The target is a RidA family protein from Streptomyces. Its binding site is a mainly helical surface, bordered by a loop and a short stretch of strand, and the binder is an antibody Fv.

Target sequence: MPLDAHGKLVGEGDAVRQARQVVANLEEQLRAVGSGLAHVVATDVYVVSTDPAALSAVWDVVESSGLSTGPHSSTLLGVACLGYTGQLVEITATAVVPEPS

Starting Fv: VH: EVKLEESGGGLVQPGGSMKLSCVASRFPFSYFIMNWVRQSPEKGLEWVAQIRAKASSYATHYAESVKGRFTISRDDSKSSVYLQMNNLRAEDTGIYYCTGFTYDNWGQGTLVTVSA VL: DIVMTQAAPSVPVTPGESVSISCRSSKSLLERFFGIKLYWFLQRPGQSPQLLIYRAVYLHSGVPDRFSGSGSGTAFTLRISRVEAEDVGVYYCMQAEELSRTFGAGTKLELK

In silico complex, binder last:
């Protein structure tokens, strides 16, 4: 979800800004369960658009982040809508939770 | 409205050292790759160095022309990226910009002049 | 490193005319997931570079649609329809196929 620490939508109408926030939030969620972006084995990237330009711009954000670390499966889709009003981007990840050291 | 502000440029003699800084705001800096790009009348735009995010172990990469002389680093707590420049040469003269991996945001640049 | 060549150092233009700026790479730039890693920038006098076209063909947000990009392999073109006075500046292409990014030398668009 492209929400800030106060639960407010970041970057209304701006898929790239939303993508940056979603990457940050995903890493924090992974860290909270004892994982991290380096332990991701699969990602799904969803963009509210039919325009390949928008998908390409969001993908460049993903490539500029820790989600590009290590090999894993990635899916990038344009979708008609997402579940939060004004949401243009969502990224979900499947990750391994490493053993405590 | 990503904002990038470079600083630390100035006049330096050949063989000298200088450290540039760039402060980023209005985006989650610590999760993204940052670059330095420089510009001179003779060579135009030239990519200099890249530093990756913590998730990529802060891996660094350099243009061949600066390898061994320049060091890129970052301090995520200050939303800052740095360029330590050693053994400066006349050909290092130019305006130094910080920018992200997608090159959609650039600072205003800081001028470095290497002159005897 | 991949050498990027912009053969024309400057192009004179009259407002309202259309112009094309060429960029060639020393090595074929590959079709990647969602496009070729070829980018176009404008630097207006006294300003930082600004992104115009990404992935060879896509308009960056806020860029007028009189700008367009095309090309593949080693040959790329930026086209400006109905040039305006504010389009004056230097146009650069850049490849991001390799980690070492390289730019063309620039093409200056000048009013006649």
């Amino acid at each position: 979800m492209p929400l800030d620490a106060h639960g407010k939508l970041v970057g209304e109408g701006d898929a790239v800004r939303q993508a940056r926030q979603v990457v940050a939030n995903l890493e924090e969620q992974l860290r909270a369960v004892g994982s991290g972006l380096a332990h991701v084995v699969a990602t799904d990237v969803y963009v509210v658009s039919t325009d390949p330009a928008a998908l390409s711009a969001v993908w460049d954000v993903v490539e500029s982040s820790g989600l590009s670390t290590g090999p894993h499966s990635s899916t990038l889709l344009g979708v008609a809508c997402l579940g939060y009003t004004g949401q243009l981007v969502e990224i979900t990840a499947t990750a391994v939770v490493p053993e405590p050291s | 409205e990503v904002k990038l502000e470079e600083s630390g440029g100035g006049l330096v003699q050949p063989g000298g050292s200088m450290k540039l800084s760039c402060v980023a705001s209005r985006f989650p800096f610590s999760y993204f790759i940052m670059n330095w790009v420089r510009q001179s009348p003779e060579k135009g735009l030239e990519w200099v160095a890249q530093i990756r995010a913590k998730a990529s172990s802060y891996a660094t990469h350099y243009a061949e022309s600066v390898k061994g002389r320049f060091t890129i680093s970052r301090d995520d707590s200050k939303s800052s990226v740095y360029l330590q420049m050693n053994n400066l040469r006349a050909e290092d003269t130019g305006i130094y910009y910080c920018t992200g991996f997608t090159y959609d945001n650039w600072g205003q640049g800081t001028l470095v002049t290497v002159s005897a | 490193d991949i050498v990027m060549t912009q053969a024309a150092p400057s192009v004179p233009v009259t407002p309202g005319e259309s112009v094309s700026i060429s960029c060639r790479s020393s090595k074929s730039l590959l079709e990647r997931f969602f496009g070729i890693k070829l980018y176009w920038f404008l630097q207006r006098p006294g300003q930082s570079p600004q992104l115009l076209i990404y992935r060879a063909v896509y308009l960056h947000s806020g860029v007028p649609d009189r700008f367009s990009g095309s090309g593949s392999g080693t040959a790329f073109t930026l086209r400006i329809s109905r040039v305006e006075a504010e389009d004056v500046g230097v146009y650069y292409c850049m490849q991001a196929e390799e980690l070492s990014r390289t730019f063309g030398a620039g093409t200056k668009l000048e009013l006649k």

All structures and binding outcomes here come from computation, not measurement. Heavy and light chain residues carry the prefixes H: and L:, target residues carry none, and numbering is sequential along each chain.

At the start, CDR-H1 lies across R20, V23, A24 and E27 and reaches V61, S64 and S65, while CDR-H3 meets R20, D60, E63 and S64. The light chain covers P52, A53, S56, W59 and L76 and forms salt bridges with D60 and E63. Each round is compared with the parent, the best design so far.

Round 1 combines H:A53->P with L:F33->R and is predicted to be beneficial. In CDR-H2, proline grazes S65 and G66, where alanine had no steady contact. In CDR-L1, arginine trades the ring's packing against W59 and L76 for a hydrogen bond to the S74 backbone. Either substitution could be responsible, and both are carried forward.

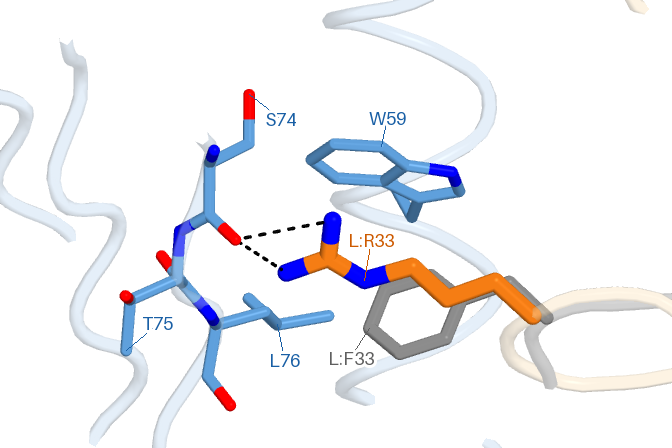
L:F33->R, with the old side chain gray, the new one orange, and target residues W59, S74, T75 and L76 blue. The close-ups each come from a single predicted structure, whose polar contacts are dashed; the text goes by what most predictions agree on, which may be fewer bonds.

In round 2, H:F101->G is predicted to be beneficial. This CDR-H3 phenylalanine rested against E63 and S64, whereas glycine only brushes S64. However, neighboring H:T102 gains a hydrogen bond to R20 and contact with V61. Removing the ring probably lets the loop settle more comfortably against the helices. The glycine joins the parent.

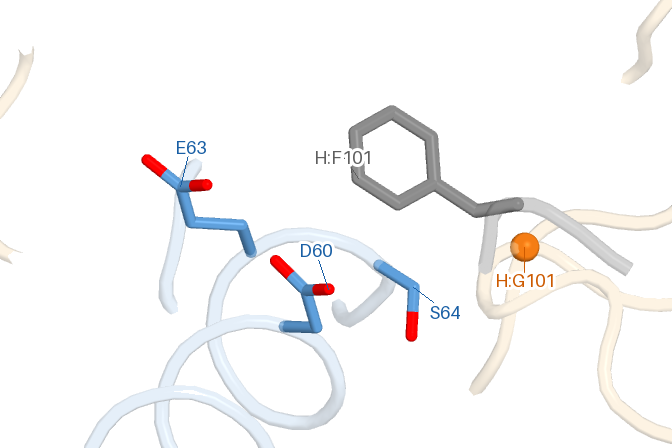
H:F101->G beside D60, E63 and S64.

Round 3 makes H:F32->L, which is predicted to be strongly deleterious. The CDR-H1 phenylalanine sits among R20, V23, V61 and S65. Leucine loses both valines, and H:P28 loses A24. Hydrophobicity alone seems insufficient here without the reach and flat shape of the ring, so the parent stands.

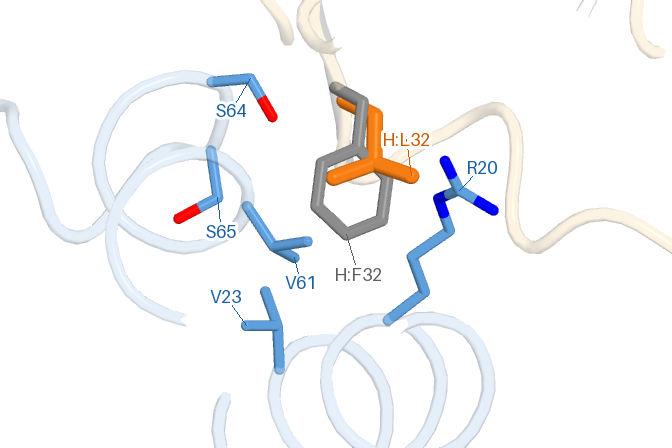
H:F32->L among R20, V23, V61 and S65.

The round 4 pair, H:F27->W and L:R33->Y, is predicted to be deleterious and is dropped. Tryptophan leans on R20 from CDR-H1 just as phenylalanine did. Tyrosine restores aromatic contact with W59 and L76 but gives up the bond to S74. The cost could lie in that exchange or in the added bulk at H:27.

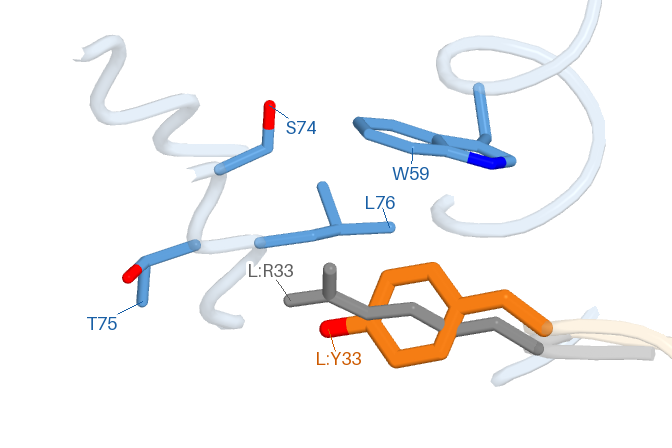
L:R33->Y near W59, S74 and L76.

Round 5 tries H:G101->V, and the prediction is deleterious. Valine makes fuller contact with S64, but H:T102 loses its hydrogen bond to R20. Glycine, which stays, has now outranked both phenylalanine and valine in single substitutions, suggesting that a side chain here hinders the fit of the loop.

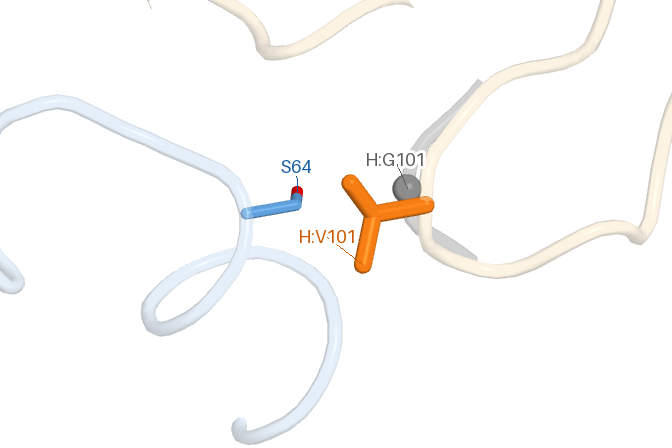
H:G101->V next to S64.

In round 6, H:Y31->K with L:K37->E is predicted to be strongly deleterious. The new CDR-H1 lysine forms salt bridges with E27 and E28. In CDR-L1, though, glutamate replaces a salt bridge to E63 with a negative charge close to D60 and E63, and L:Y39 loses its hydrogen bond to D60. Repulsion at this acidic patch plausibly outweighs any gain, and neither substitution is kept.

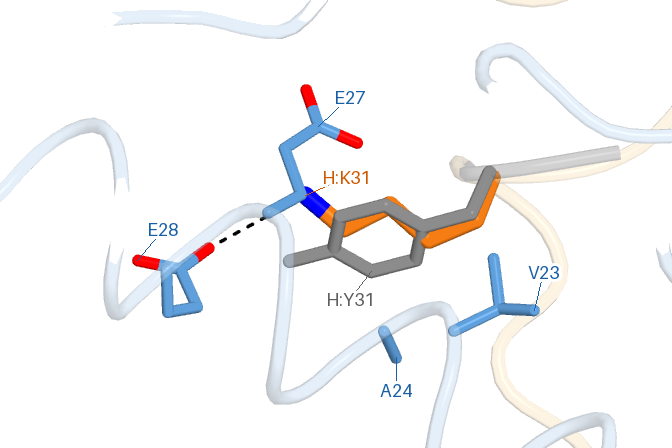
H:Y31->K with V23, A24, E27 and E28.

H:T102->N and H:N105->I, both in CDR-H3, make up round 7 and are together predicted to be deleterious. Asparagine stays against D60 and bonds to S64, but lacks threonine's bond to R20 and contact with V61. H:105 remains at the fringe of R20. The visible changes point to H:102 without proving it, and the parent is retained.

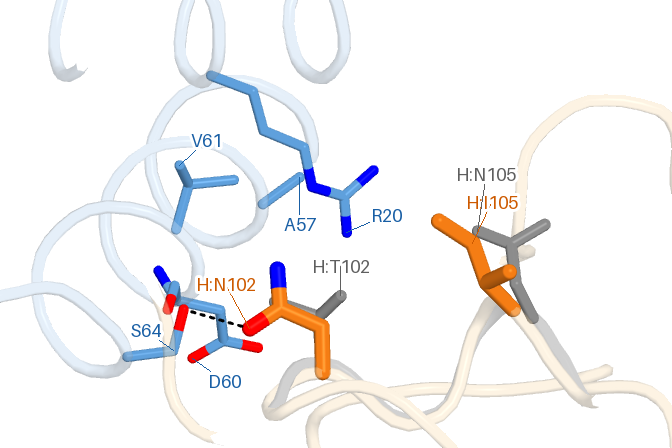
H:T102->N and H:N105->I near R20, D60, V61 and S64.

Round 8 joins L:R33->F to L:F34->G, with a neutral prediction. Glycine keeps the backbone hydrogen bond to S56 but sheds the packing against L55, S56, W59 and L76. The new L:F33 lies along W59, S74, T75 and L76 and makes a backbone hydrogen bond to W59. One ring may be standing in for the other. The parent is unchanged.

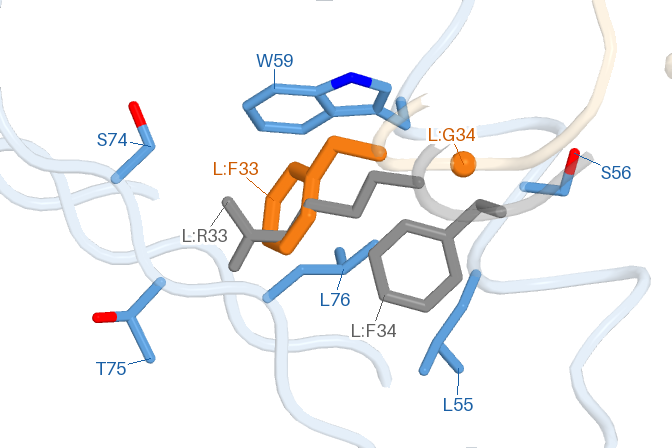
L:R33->F and L:F34->G with S56, W59, S74 and L76.

For round 9, L:R33->Q plus L:Y58->I is predicted to be strongly deleterious. Glutamine scarcely reaches S74 and loses the hydrogen bond. In CDR-L2, tyrosine spanned P52, A53 and S56, whereas isoleucine meets only A53. The bond from L:Y39 to D60 also disappears. The light chain appears to loosen in several places, and the pair is discarded.

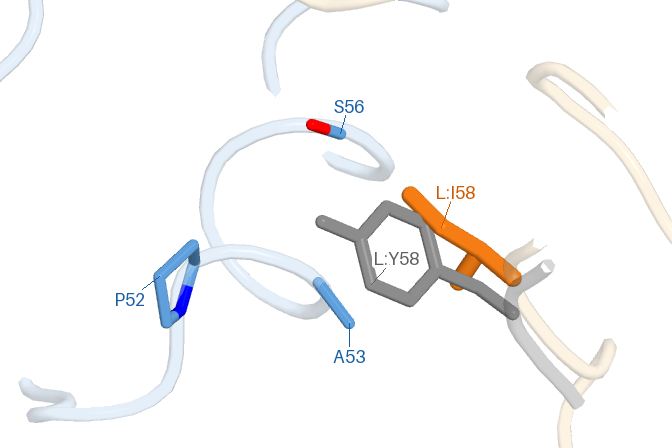
L:Y58->I beside P52, A53 and S56.

Round 10 brings H:T102->V and L:F34->M, a combination predicted to be neutral and not adopted. Methionine preserves the ring's contacts and adds P52. Valine retains D60 but loses V61 and the hydrogen bond to R20. Either methionine compensates, or that bond matters less than earlier rounds suggest.

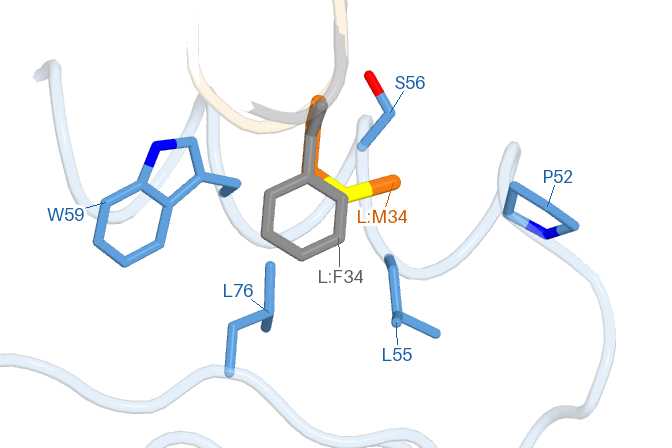
L:F34->M among P52, L55, S56, W59 and L76.

In round 11, the prediction for H:P28->F with L:Y58->M is strongly deleterious. Phenylalanine meets R20 and A24 as proline did, while methionine holds P52 and A53 but not S56. L:Y39 again loses its bond to D60. Losing the tyrosine ring, or proline's restraint on CDR-H1, could explain the result, and both parent residues stay.

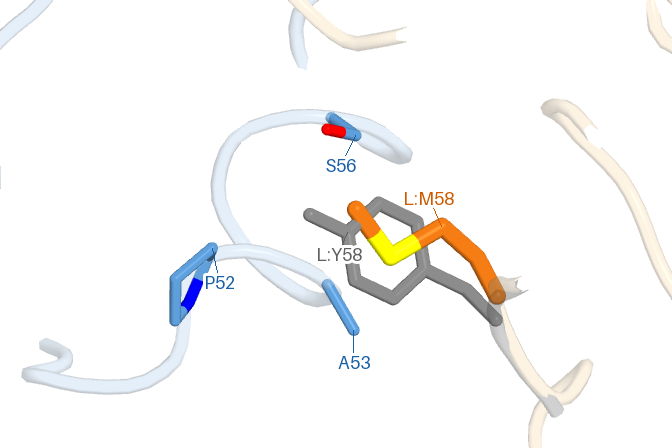
L:Y58->M near P52, A53 and S56.

Round 12 pairs H:Y31->F with H:P53->N and is predicted to be deleterious. Phenylalanine still lies against A24 and E27, and asparagine skims S65 and G66 much as proline did. The contacts do not explain this outcome, and the parent carries on.

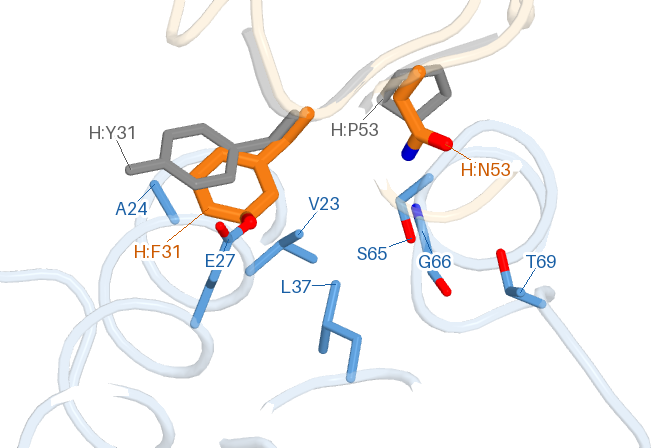
H:Y31->F and H:P53->N with A24, E27, S65 and G66.

Together, L:Y54->M and L:R55->Y are predicted to be neutral in round 13. At framework position L:54, methionine keeps A57 but loses S56 and the bond to the A53 backbone. In CDR-L2, tyrosine replaces salt bridges to D60 and E63 with a hydrogen bond to D60 and packing against S56 and D60. Gains and losses may balance, and the parent remains.

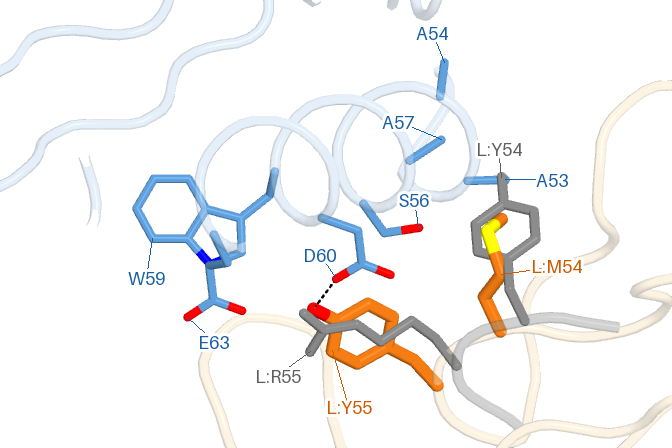
L:R55->Y and L:Y54->M near A53, S56, A57, D60 and E63.

Round 14 introduces H:F32->V and L:Y39->F, which are predicted to be strongly deleterious and are not kept. The complex cannot be modelled reliably, so the new contacts are unknown. Chemically, valine is much shorter than the ring that reached V23 and V61, and phenylalanine lacks the hydroxyl that L:Y39, in CDR-L1, offered to D60.

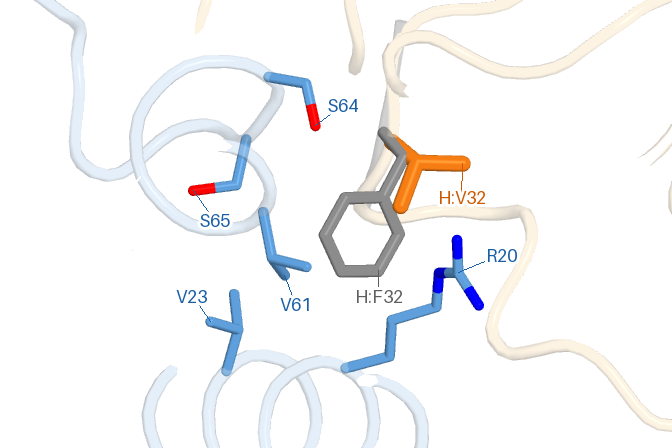
H:F32->V with R20, V23, V61 and S65.

In round 15, H:Y31->V with L:F34->G is predicted to be beneficial. Valine keeps A24 and E27, adds V23 and L37, and forms a backbone-to-backbone hydrogen bond with G66, while H:A55 gains A38 and G66. Glycine retains only the backbone bond to S56, but L:R33 gains one to W59. Smaller side chains may let both loops approach more closely, although neither substitution is tested alone. Both enter the parent.

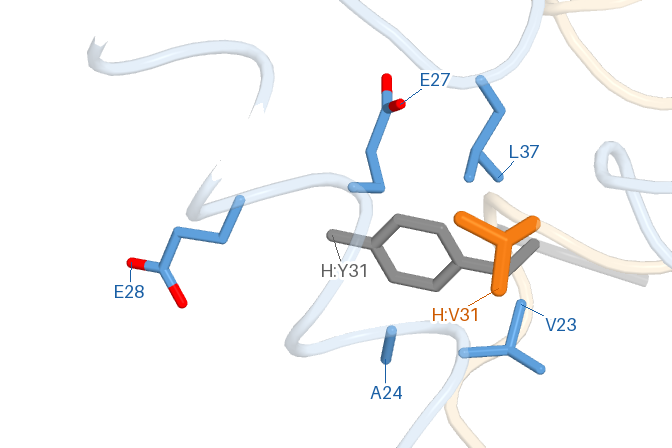
H:Y31->V among V23, A24, E27 and L37.

Round 16, H:S56->R with L:Y58->D, is predicted to be strongly deleterious. The CDR-H2 arginine bonds to the backbone of T69, the residue serine engaged, but H:A55 loses its own backbone bond to T69. Aspartate keeps A53 and bonds to S56, yet leaves P52 uncovered. A small charged group seems a poor replacement for the ring, and the pair is set aside.

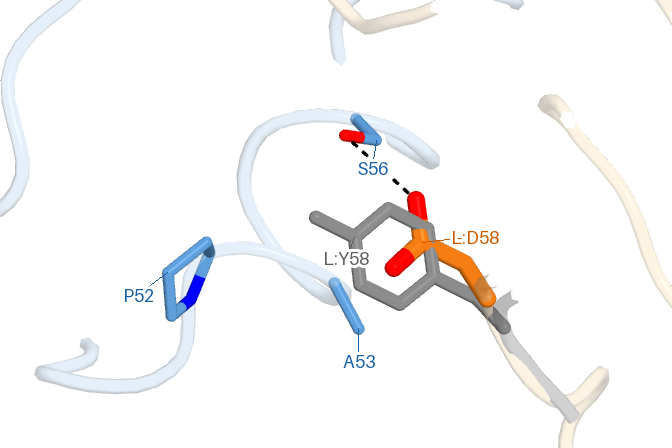
L:Y58->D beside P52, A53 and S56.

With H:F32->W and L:Y58->W in round 17, the prediction is strongly deleterious. The heavy chain tryptophan gains S64 but loses V23, and the light chain one loses S56. Both positions remain aromatic, so ring size and shape probably matter at one or both. Neither substitution is retained.

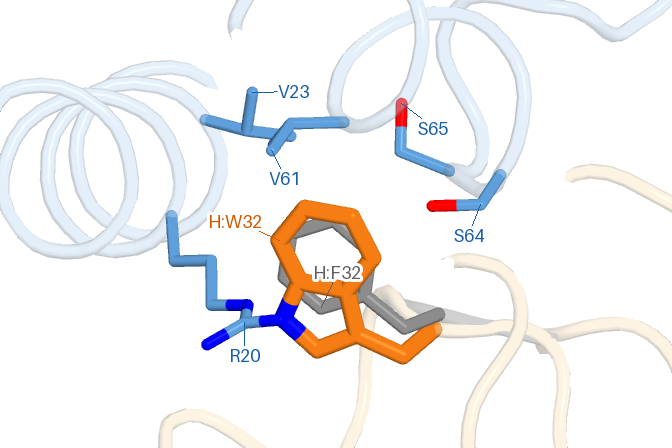
H:F32->W among R20, V23, V61, S64 and S65.

Round 18 combines H:A55->K with L:Y58->V and is predicted to be strongly deleterious. In CDR-H2, alanine nestled against L37, A38 and G66 with a backbone bond to T69, all of which lysine exchanges for contact and a salt bridge with E27. Valine reaches only A53. The new charge pair apparently cannot repay the lost packing, and the parent stands.

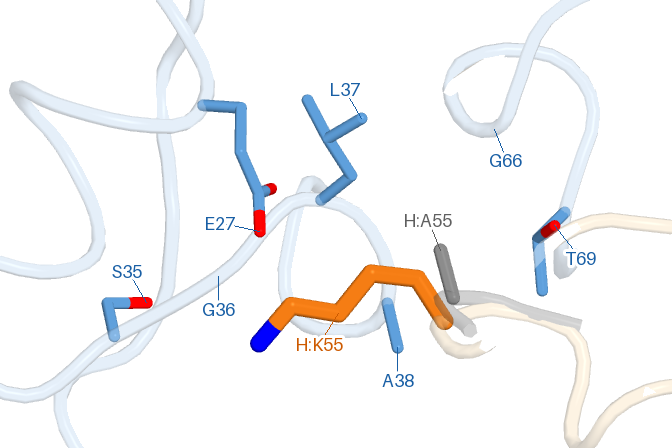
H:A55->K near E27, L37, A38, G66 and T69.

The best design overall is that of round 15, carrying H:Y31->V, H:A53->P, H:F101->G, L:F33->R and L:F34->G. It is predicted to bind far better than the start, and its interface is modelled with confidence.

Final Fv: VH: EVKLEESGGGLVQPGGSMKLSCVASRFPFSVFIMNWVRQSPEKGLEWVAQIRPKASSYATHYAESVKGRFTISRDDSKSSVYLQMNNLRAEDTGIYYCTGGTYDNWGQGTLVTVSA VL: DIVMTQAAPSVPVTPGESVSISCRSSKSLLERRGGIKLYWFLQRPGQSPQLLIYRAVYLHSGVPDRFSGSGSGTAFTLRISRVEAEDVGVYYCMQAEELSRTFGAGTKLELK

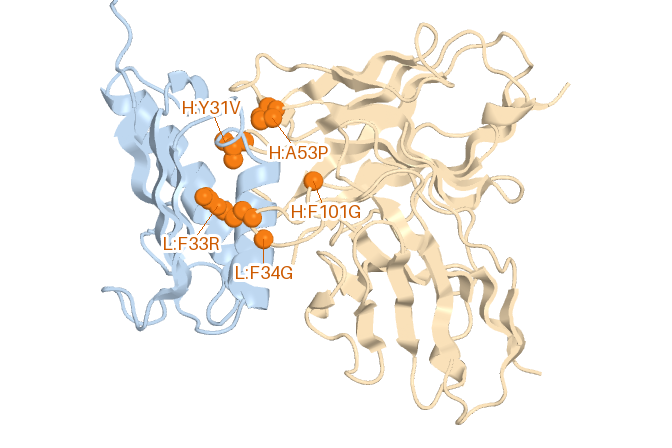
The final complex, with the target pale blue, the binder pale orange, and side chains that differ from the start as orange spheres.

Against this target, the predictions favor phenylalanine at H:32, reaching both V23 and V61, and glycine at H:101. These preferences are the firmest because single substitutions support them. Paired substitutions suggest compact residues nearby: valine at H:31 and alanine at H:55 against L37, and proline at H:53. Threonine suits H:102, where valine also appears tolerable.

On the light chain, the predictions favor tyrosine at L:58, spread over P52, A53 and S56. Every variant lacking it ranks far lower, though each carries a second substitution. The acidic D60 and E63 patch is best matched by lysine at L:37 and a hydrogen bond donor at L:39, while L:54 and L:55 allow some joint variation. Arginine at L:33 engages W59, S74 and L76, and L:34 need not be large. The models argue against negative charge facing the acidic patch, bulk at H:101, resizing the ring at H:32, and gaining a salt bridge to E27 at the expense of established contacts.